Changing a minibinder against a Serratia ANR family regulator

Our target was an ANR family transcriptional regulator from Serratia, or possibly one domain of it.

Target sequence: MKNIPYSEATQRAIQHEKAEEFGQAATFWRIAESFAVKPVNQDWAATRAELCEKRHSLTERRALLQESASERAKEAAKTKAKKKMAEALQSHMNKSTSEEA

Starting minibinder: NPPPPEGFLLTLLKEIRDALKKIKKPDAPIVQEVKRVVNRAIKEVDDDAEAVRRPLRKLLPLVEDYIEELEELGDEDVVIVEEVAEIMKLVIQ

Computed backbone of the complex, before any changes:
Amino acid sequence: MKNIPYSEATQRAIQHEKAEEFGQAATFWRIAESFAVKPVNQDWAATRAELCEKRHSLTERRALLQESASERAKEAAKTKAKKKMAEALQSHMNKSTSEEA
Amino acid sequence: NPPPPEGFLLTLLKEIRDALKKIKKPDAPIVQEVKRVVNRAIKEVDDDAEAVRRPLRKLLPLVEDYIEELEELGDEDVVIVEEVAEIMKLVIQ
């Protein structure tokens, strides 16, 4: 193990990636980048950090989209229920009118 | 020297494949085409990295057009397809 700080930082970054803790994973990939001696390792750590930062942002966006989709689904269900009730009432009124005639 | 080593390209390609598995509407033609190209690329990346990059470079604008469509619809798949596009950019460079 020629570069212990690099190896330790990458191990922690990978643990956080597996746990889907992408903000923390990005932090450790940036630490790994700072300890990397070989250019190939520096570029890889920067690449992983960049991807984790994007994944973190997308995770937050997904939660917002799911909340918005849930609210739209609730409103559609309310509208459908109101329409069904209005149709049932109209049908009842039409039937009552016909019976009086 | 700045681009990721070719061994890391395989890792990125597998991550695209795994992200695509999360798509809720996988029947979209662009999704099917990206799946086909990526699966082939995984098999060929050790032979010729540019042969892998070139098809993905051509698909990227179409993927970005699909992202725009999903954004307009408020479709949850937009998040996954954006992740795919970002990884594609890393492979292409």

Nobody measured binding here: every structure and every effect came from a prediction model.

We began with Pro5Lys, and under that change the predicted interface became neither stronger nor weaker. Pro5, in the binder's first helix, had only grazed the target's Val40, and the lysine found no lasting partner. Elsewhere, the binder's Pro2 settled against the target's Asn41, and its Glu15 was no longer close to the like-charged target Glu17, but neither shift brought a net gain. The starting sequence remained the working design.

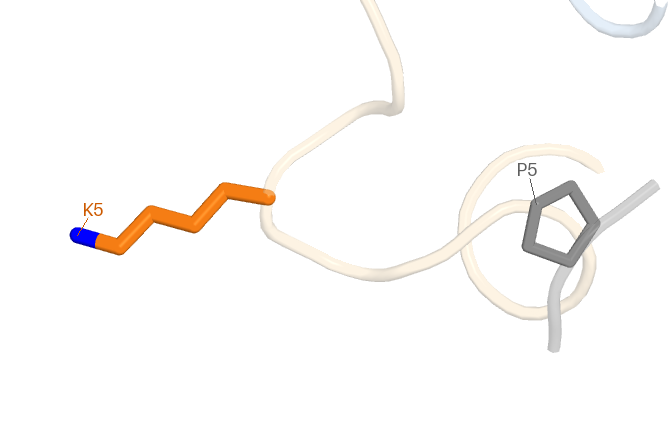
Pro5Lys, with the old binder laid onto the new pose, the old side chain gray and the new one orange; target residues, blue in these close-ups, are too distant to be drawn here. Dashes in these pictures mark polar contacts in a single prediction; the discussion ignores those that don't recur across predictions.

Round two combined Glu82Asn with Glu86Asp, a pair worth a look because it severely impaired predicted binding. Both positions lay in the binder's fourth helix. Glu82 had rested against the target's Leu58 and formed a salt bridge with Arg61, while Glu86 had leaned on the target's Lys54. After the changes, the model could not place the binder with confidence. Both side chains had become shorter and one had lost its charge, so reach and charge were both plausible culprits. We could not divide the blame, and neither change was kept.

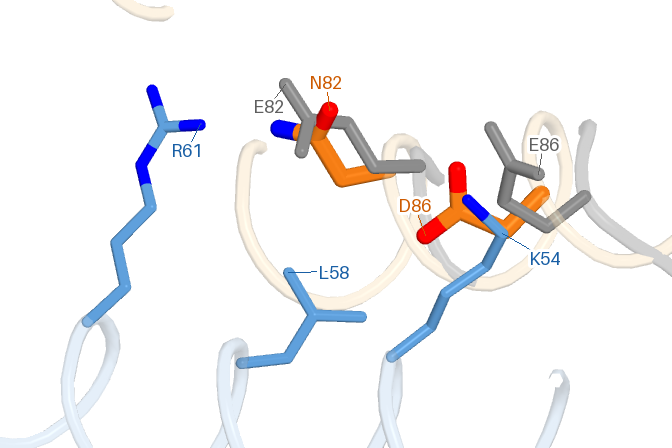
Glu82Asn and Glu86Asp, shown with the target's Lys54, Leu58 and Arg61.

In round three came Gly74Glu, and against the working design its predicted binding was stronger. Gly74, in a binder loop, had only brushed the target's Arg72. Glutamate supplied a negatively charged side chain where there had been none, and it formed a salt bridge with that arginine. The binder's Glu83 also nestled against the target's Arg55, already its salt-bridge partner. The likeliest source of the gain was the new charge pairing, and Glu74 joined the working design.

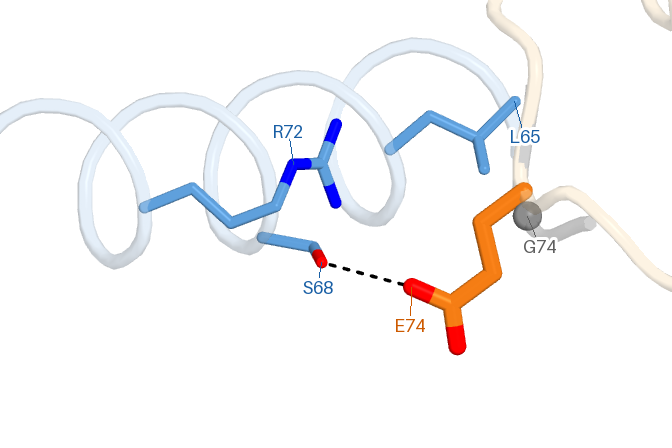
Gly74Glu, shown with the target's Leu65, Ser68 and Arg72.

Swapped into the working design in round four, Glu15Lys and Glu74Asp together greatly weakened modelled binding. Glu15, in the binder's first helix, had made salt bridges with the target's Arg48 and Arg55, despite lying near the target's Glu17. Glu74 had held the new bridge to Arg72. With both replaced, no reliable pose emerged. Lysine would bring a positive charge toward arginines, and aspartate, one carbon shorter than glutamate, might fall short of its partner. This round could not separate those effects, and both glutamates stayed.

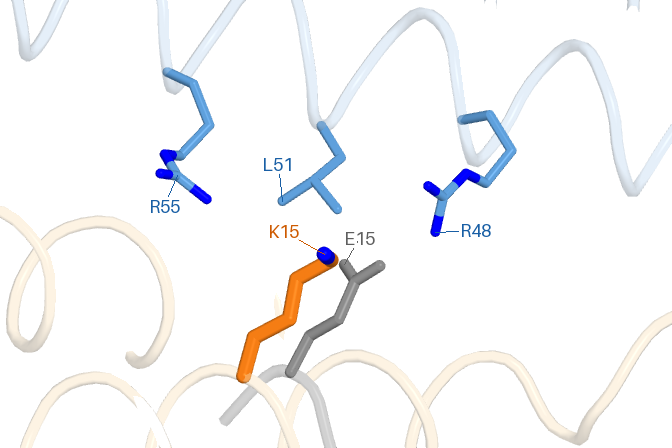
Glu15Lys, shown with the target's Arg48, Leu51 and Arg55.

Under Ile87Leu, in round five, the predicted strength of the interface stayed about the same. Isoleucine in the binder's fourth helix had lain against the target's Leu51, and leucine did likewise. The binder's Phe8 also picked up a contact with the target's Thr47. Isoleucine and leucine are equally large and differ in where they branch, so this hydrophobic spot seemed to accept either shape. We stayed with Ile87.

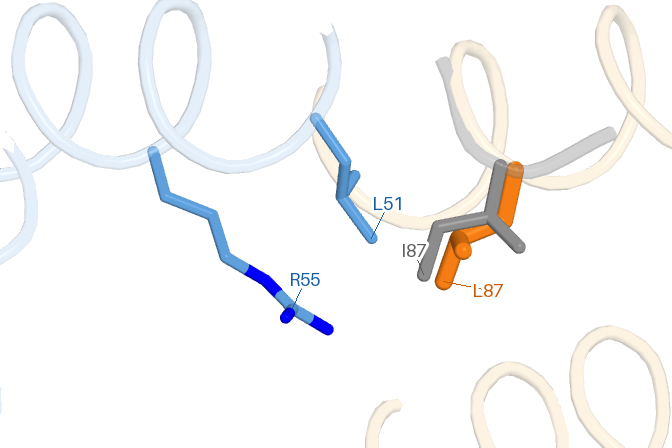
Ile87Leu, shown with the target's Leu51 and Arg55.

Round six, Asp75Arg, deserved a look because it reduced predicted binding. Asp75, in the same binder loop as Glu74, had made only glancing contact with the target's Leu65, and arginine made no consistent contact at all. So small a difference did not explain the loss. Perhaps reversing a charge near an arginine-rich surface was unfavorable even at a distance, or perhaps the loop's shape depended on aspartate. Asp75 was retained.

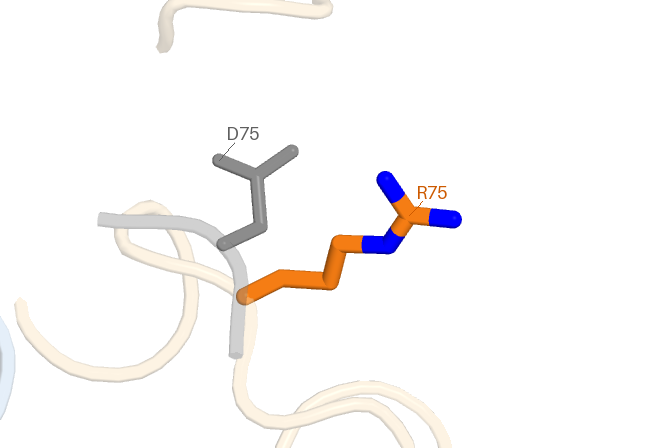
Asp75Arg, with no target residue near enough to be drawn.

Round seven set Glu82Lys against the working design, and the prediction was weaker binding. The lysine still lay against the target's Leu58, as its long carbon chain allowed. But the salt bridge with the target's Arg61 gave way to two positive charges side by side, and the binder's Val78 lost its contact with that arginine too. Covering Leu58 was apparently only part of this position's job, with charge supplying the rest. Glu82 stayed.

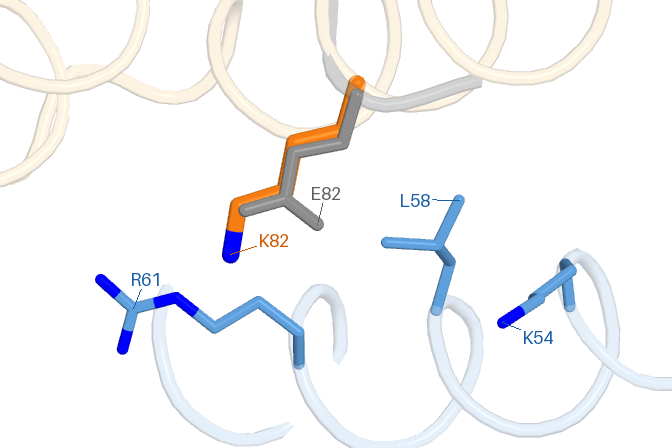
Glu82Lys, shown with the target's Lys54, Leu58 and Arg61.

When Val79Phe was swapped in for round eight, it left computed binding essentially unaltered. Valine, in the binder's fourth helix, had touched the target's Leu58, Arg61 and Arg62. The larger phenylalanine kept the arginines and reached Leu65, but gave up Leu58. Meanwhile the target's Arg61 lost its salt bridge with the binder's Glu71 and its contact with the binder's Val78. The ring seemed to have traded old contacts for new without profit, and the working design kept valine.

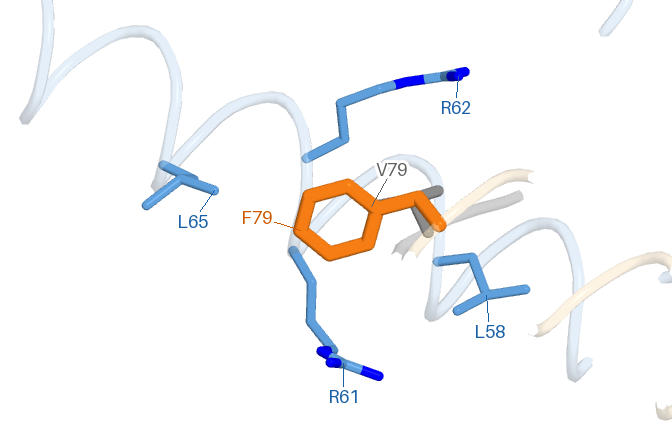
Val79Phe, shown with the target's Leu58, Arg61, Arg62 and Leu65.

Under Pro4Thr and Glu83Ala, in round nine, the modelled interface became far weaker. Pro4, in the loop at the start of the binder, had no regular partner on the target. Glu83, in the fourth helix, had both lain along the target's Arg55 and paired with its charge, and alanine could hardly replace either role. The model no longer settled on a trustworthy complex. Suspicion naturally fell on position 83, although removing a proline can also loosen a backbone. Both changes were dropped.

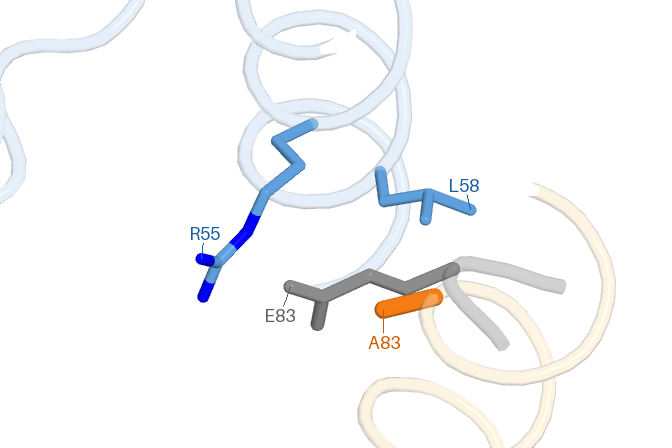
Glu83Ala, shown with the target's Arg55 and Leu58.

Round ten paired Glu83Met with Ile87Val, and was of interest because it sharply lowered predicted binding. Again there was no dependable pose to inspect. Methionine offered a long side chain to lie along the target's Arg55, but no charge for the salt bridge. Valine offered less bulk than isoleucine against the target's Leu51. Rounds nine and ten both fitted a need for negative charge at binder position 83, though each carried a second change and so neither proved it. The working design stood.

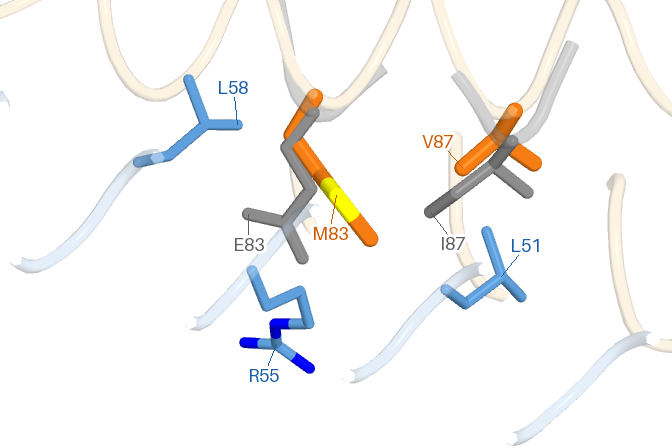
Glu83Met and Ile87Val, shown with the target's Leu51, Arg55 and Leu58.

For round eleven it was Glu76Asn plus Glu86Leu versus the working design, with much weaker binding predicted. The binder's Glu76 had only skimmed the target's Leu65, Gln66 and Ala69, while Glu86 had rested against the target's Lys54. The variant could not be docked with any certainty. It had shed negative charge from a helix facing lysine and arginines, which might account for the result. As in round two, however, position 86 had not changed alone, so its own importance remained open. Neither change went forward.

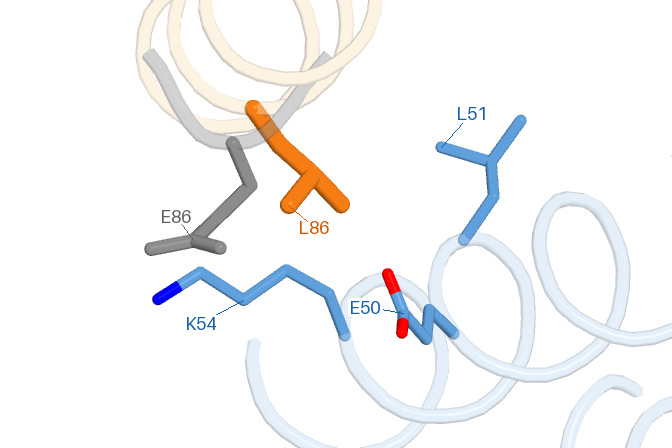
Glu86Leu, shown with the target's Glu50, Leu51 and Lys54.

Introduced on its own in round twelve, Glu15Val heavily impaired predicted binding. The binder's glutamate had bridged to the target's Arg48 and Arg55, and with a short, uncharged valine there, the model lost confidence in the pose. Any relief from the nearby target Glu17 evidently did not compensate. This time the loss belonged to a single position, suggesting that these salt bridges anchored the first helix and that Glu15Lys could have been enough to explain round four. We kept Glu15.

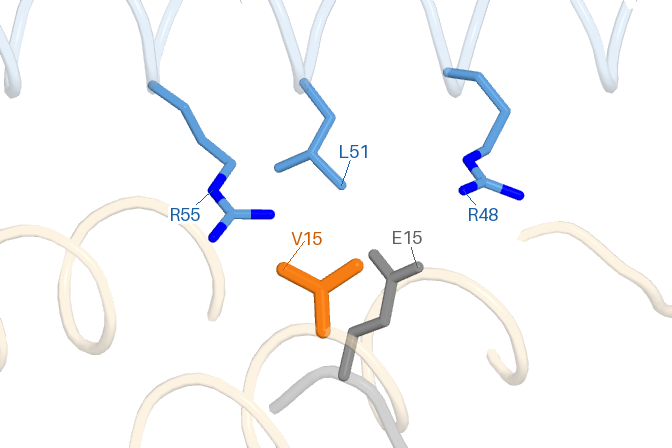
Glu15Val, shown with the target's Arg48, Leu51 and Arg55.

Under Leu59Val and Leu90Ala, in round thirteen, the predicted interface became stronger. Position 59, in the binder's third helix, made no persistent contact with the target before or after. Leu90, in the fourth helix, had pressed against the target's Thr47, which alanine only just reached. Farther away, the binder's Glu76 came to rest on the target's Leu65. These contacts offered no clear explanation. Smaller side chains might have let the helices seat more comfortably, but neither change could claim the credit alone. Both entered the working design.

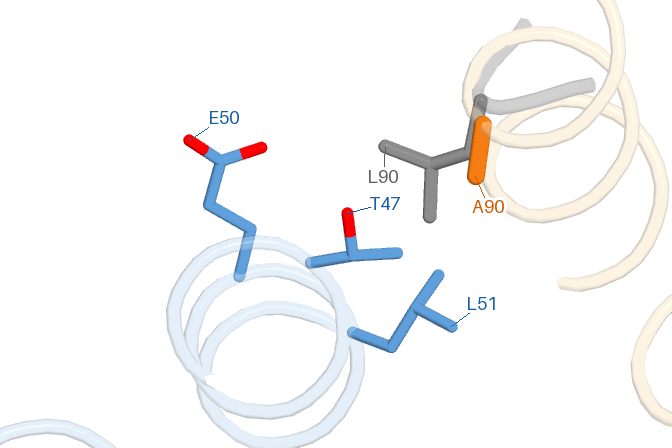
Leu90Ala, shown with the target's Thr47, Glu50 and Leu51.

Round fourteen, Glu82Gln, merited a look because it cut predicted binding drastically. By now the binder's Glu82 was forming salt bridges with the target's Lys54 as well as Arg61. Glutamine, nearly the same shape but neutral, kept the contact with Leu58 and lost the bridges. The binder's Glu86 paired with Lys54 instead and its Glu74 hydrogen-bonded to the target's Ser68, while its Glu76 slipped off Leu65. That rearrangement did not rescue the design.

Every replacement at position 82 had removed the negative charge, and every such design had fared worse, so charge was the likely requirement. The contacts did not explain why glutamine cost more than lysine had, though the two were tried in different working designs. Glu82 remained.

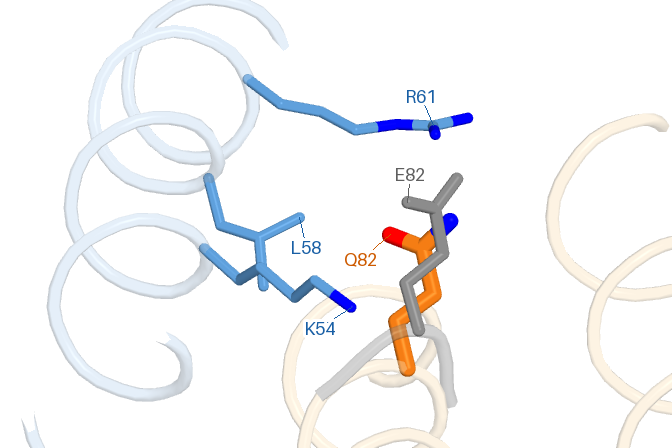
Glu82Gln, shown with the target's Lys54, Leu58 and Arg61.

Round fifteen compared Glu15Asp with the working design, and binding was predicted to be far weaker. Aspartate preserved the charge that the binder's Glu15 had offered to the target's Arg48 and Arg55, yet no credible pose was found. Taken with the lysine and valine variants, this suggested that the position needed both a negative charge and enough length to deliver it. Aspartate is also less at home in a helix, which might have added to the cost. Glutamate stayed.

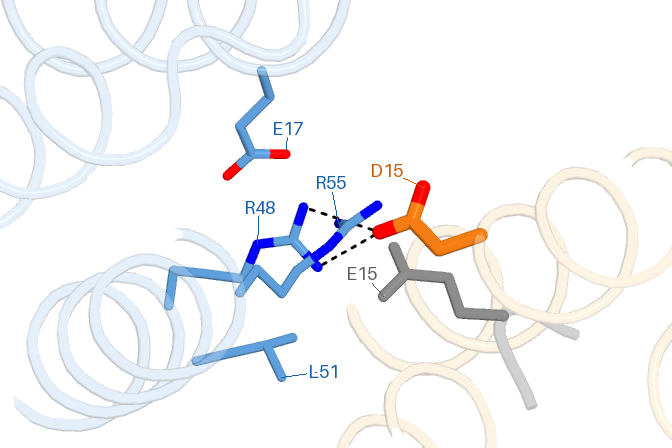
Glu15Asp, shown with the target's Glu17, Arg48, Leu51 and Arg55.

Swapped into the working design in round sixteen, Arg17Gln made no appreciable difference to expected binding. This position in the binder's first helix had no stable contact with the target as either residue. Although it lay close to Glu15 in sequence, it seemed to have little part in recognition, and simply removing a positive charge from the binder brought no benefit here. Arg17 was left in place.

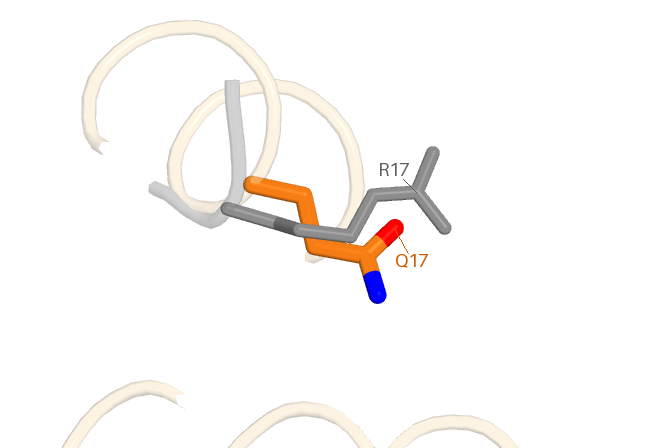
Arg17Gln, with the target too far away for any of its residues to be drawn.

Under Phe8Arg, in round seventeen, the computed interface grew stronger. Phe8, in the binder's first helix, had lain against the target's Trp44. Arginine kept that contact and added hydrogen bonds to the target's Asn41 and the backbone of Val40. Its long stem and flat, charged tip suit an aromatic ring with polar groups nearby, which probably helped here.

The start of the binder chain also engaged, with Asn1 hydrogen-bonding to the target's Gln11, Pro2 meeting Thr10 and Pro3 meeting Trp44. The contact between the binder's Glu76 and the target's Leu65 disappeared, but the balance was favorable, and Arg8 was carried forward.

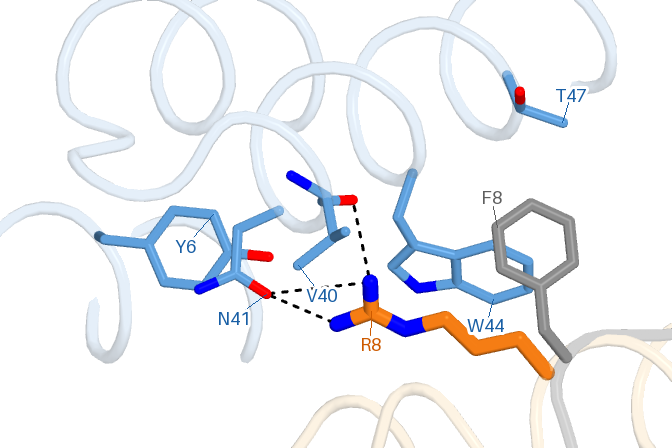
Phe8Arg, shown with the target's Tyr6, Val40, Asn41, Trp44 and Thr47.

That gave us the best design overall, carrying Phe8Arg, Leu59Val, Gly74Glu and Leu90Ala. Its interface was modelled with confidence, and its predicted binding was far better than that of the starting sequence.

Final minibinder: NPPPPEGRLLTLLKEIRDALKKIKKPDAPIVQEVKRVVNRAIKEVDDDAEAVRRPLRKVLPLVEDYIEELEELEDEDVVIVEEVAEIMKAVIQ

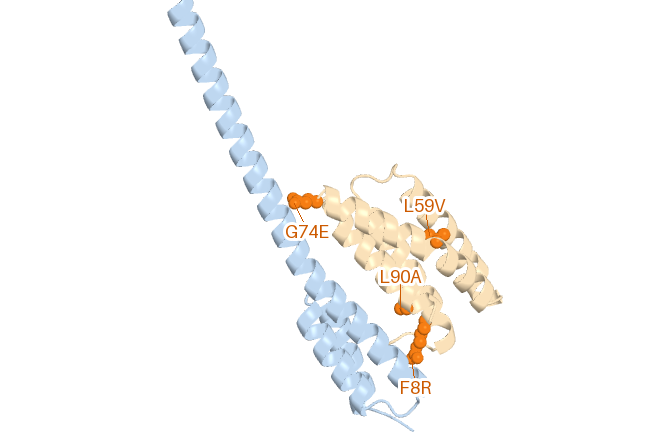
The whole final complex, with the target pale blue, the binder pale orange and the side chains that differ from the start as orange spheres.

So what did this target want from a binder? Above all, the predictions favored glutamates facing its positively charged helical surface. The firmest cases were binder Glu15, reaching the target's Arg48 and Arg55, and binder Glu82, reaching Lys54 and Arg61 while covering Leu58. Glu74 earned its place opposite the target's Arg72. The binder's Glu83 at Arg55 and Glu86 at Leu51 and Lys54 also looked worth keeping, though they were only changed in pairs, and its Glu71 bridged to Arg61 but was never tested.

Around the target's Trp44, the predictions favored close contact from the binder's Pro3, Thr11 and Leu12, with an arginine at position 8 that could both lie on the ring and donate hydrogen bonds. Moderate hydrophobic side chains sufficed at binder positions 78 and 79, against the target's Leu58, Arg61 and Arg62. Extra bulk at 79 gained nothing, and the smaller residues at 59 and 90 were favored as a pair. What the predictions discouraged was removing or reversing the charge at 15 or 82, shortening Glu15 even to aspartate, and putting arginine at loop position 75.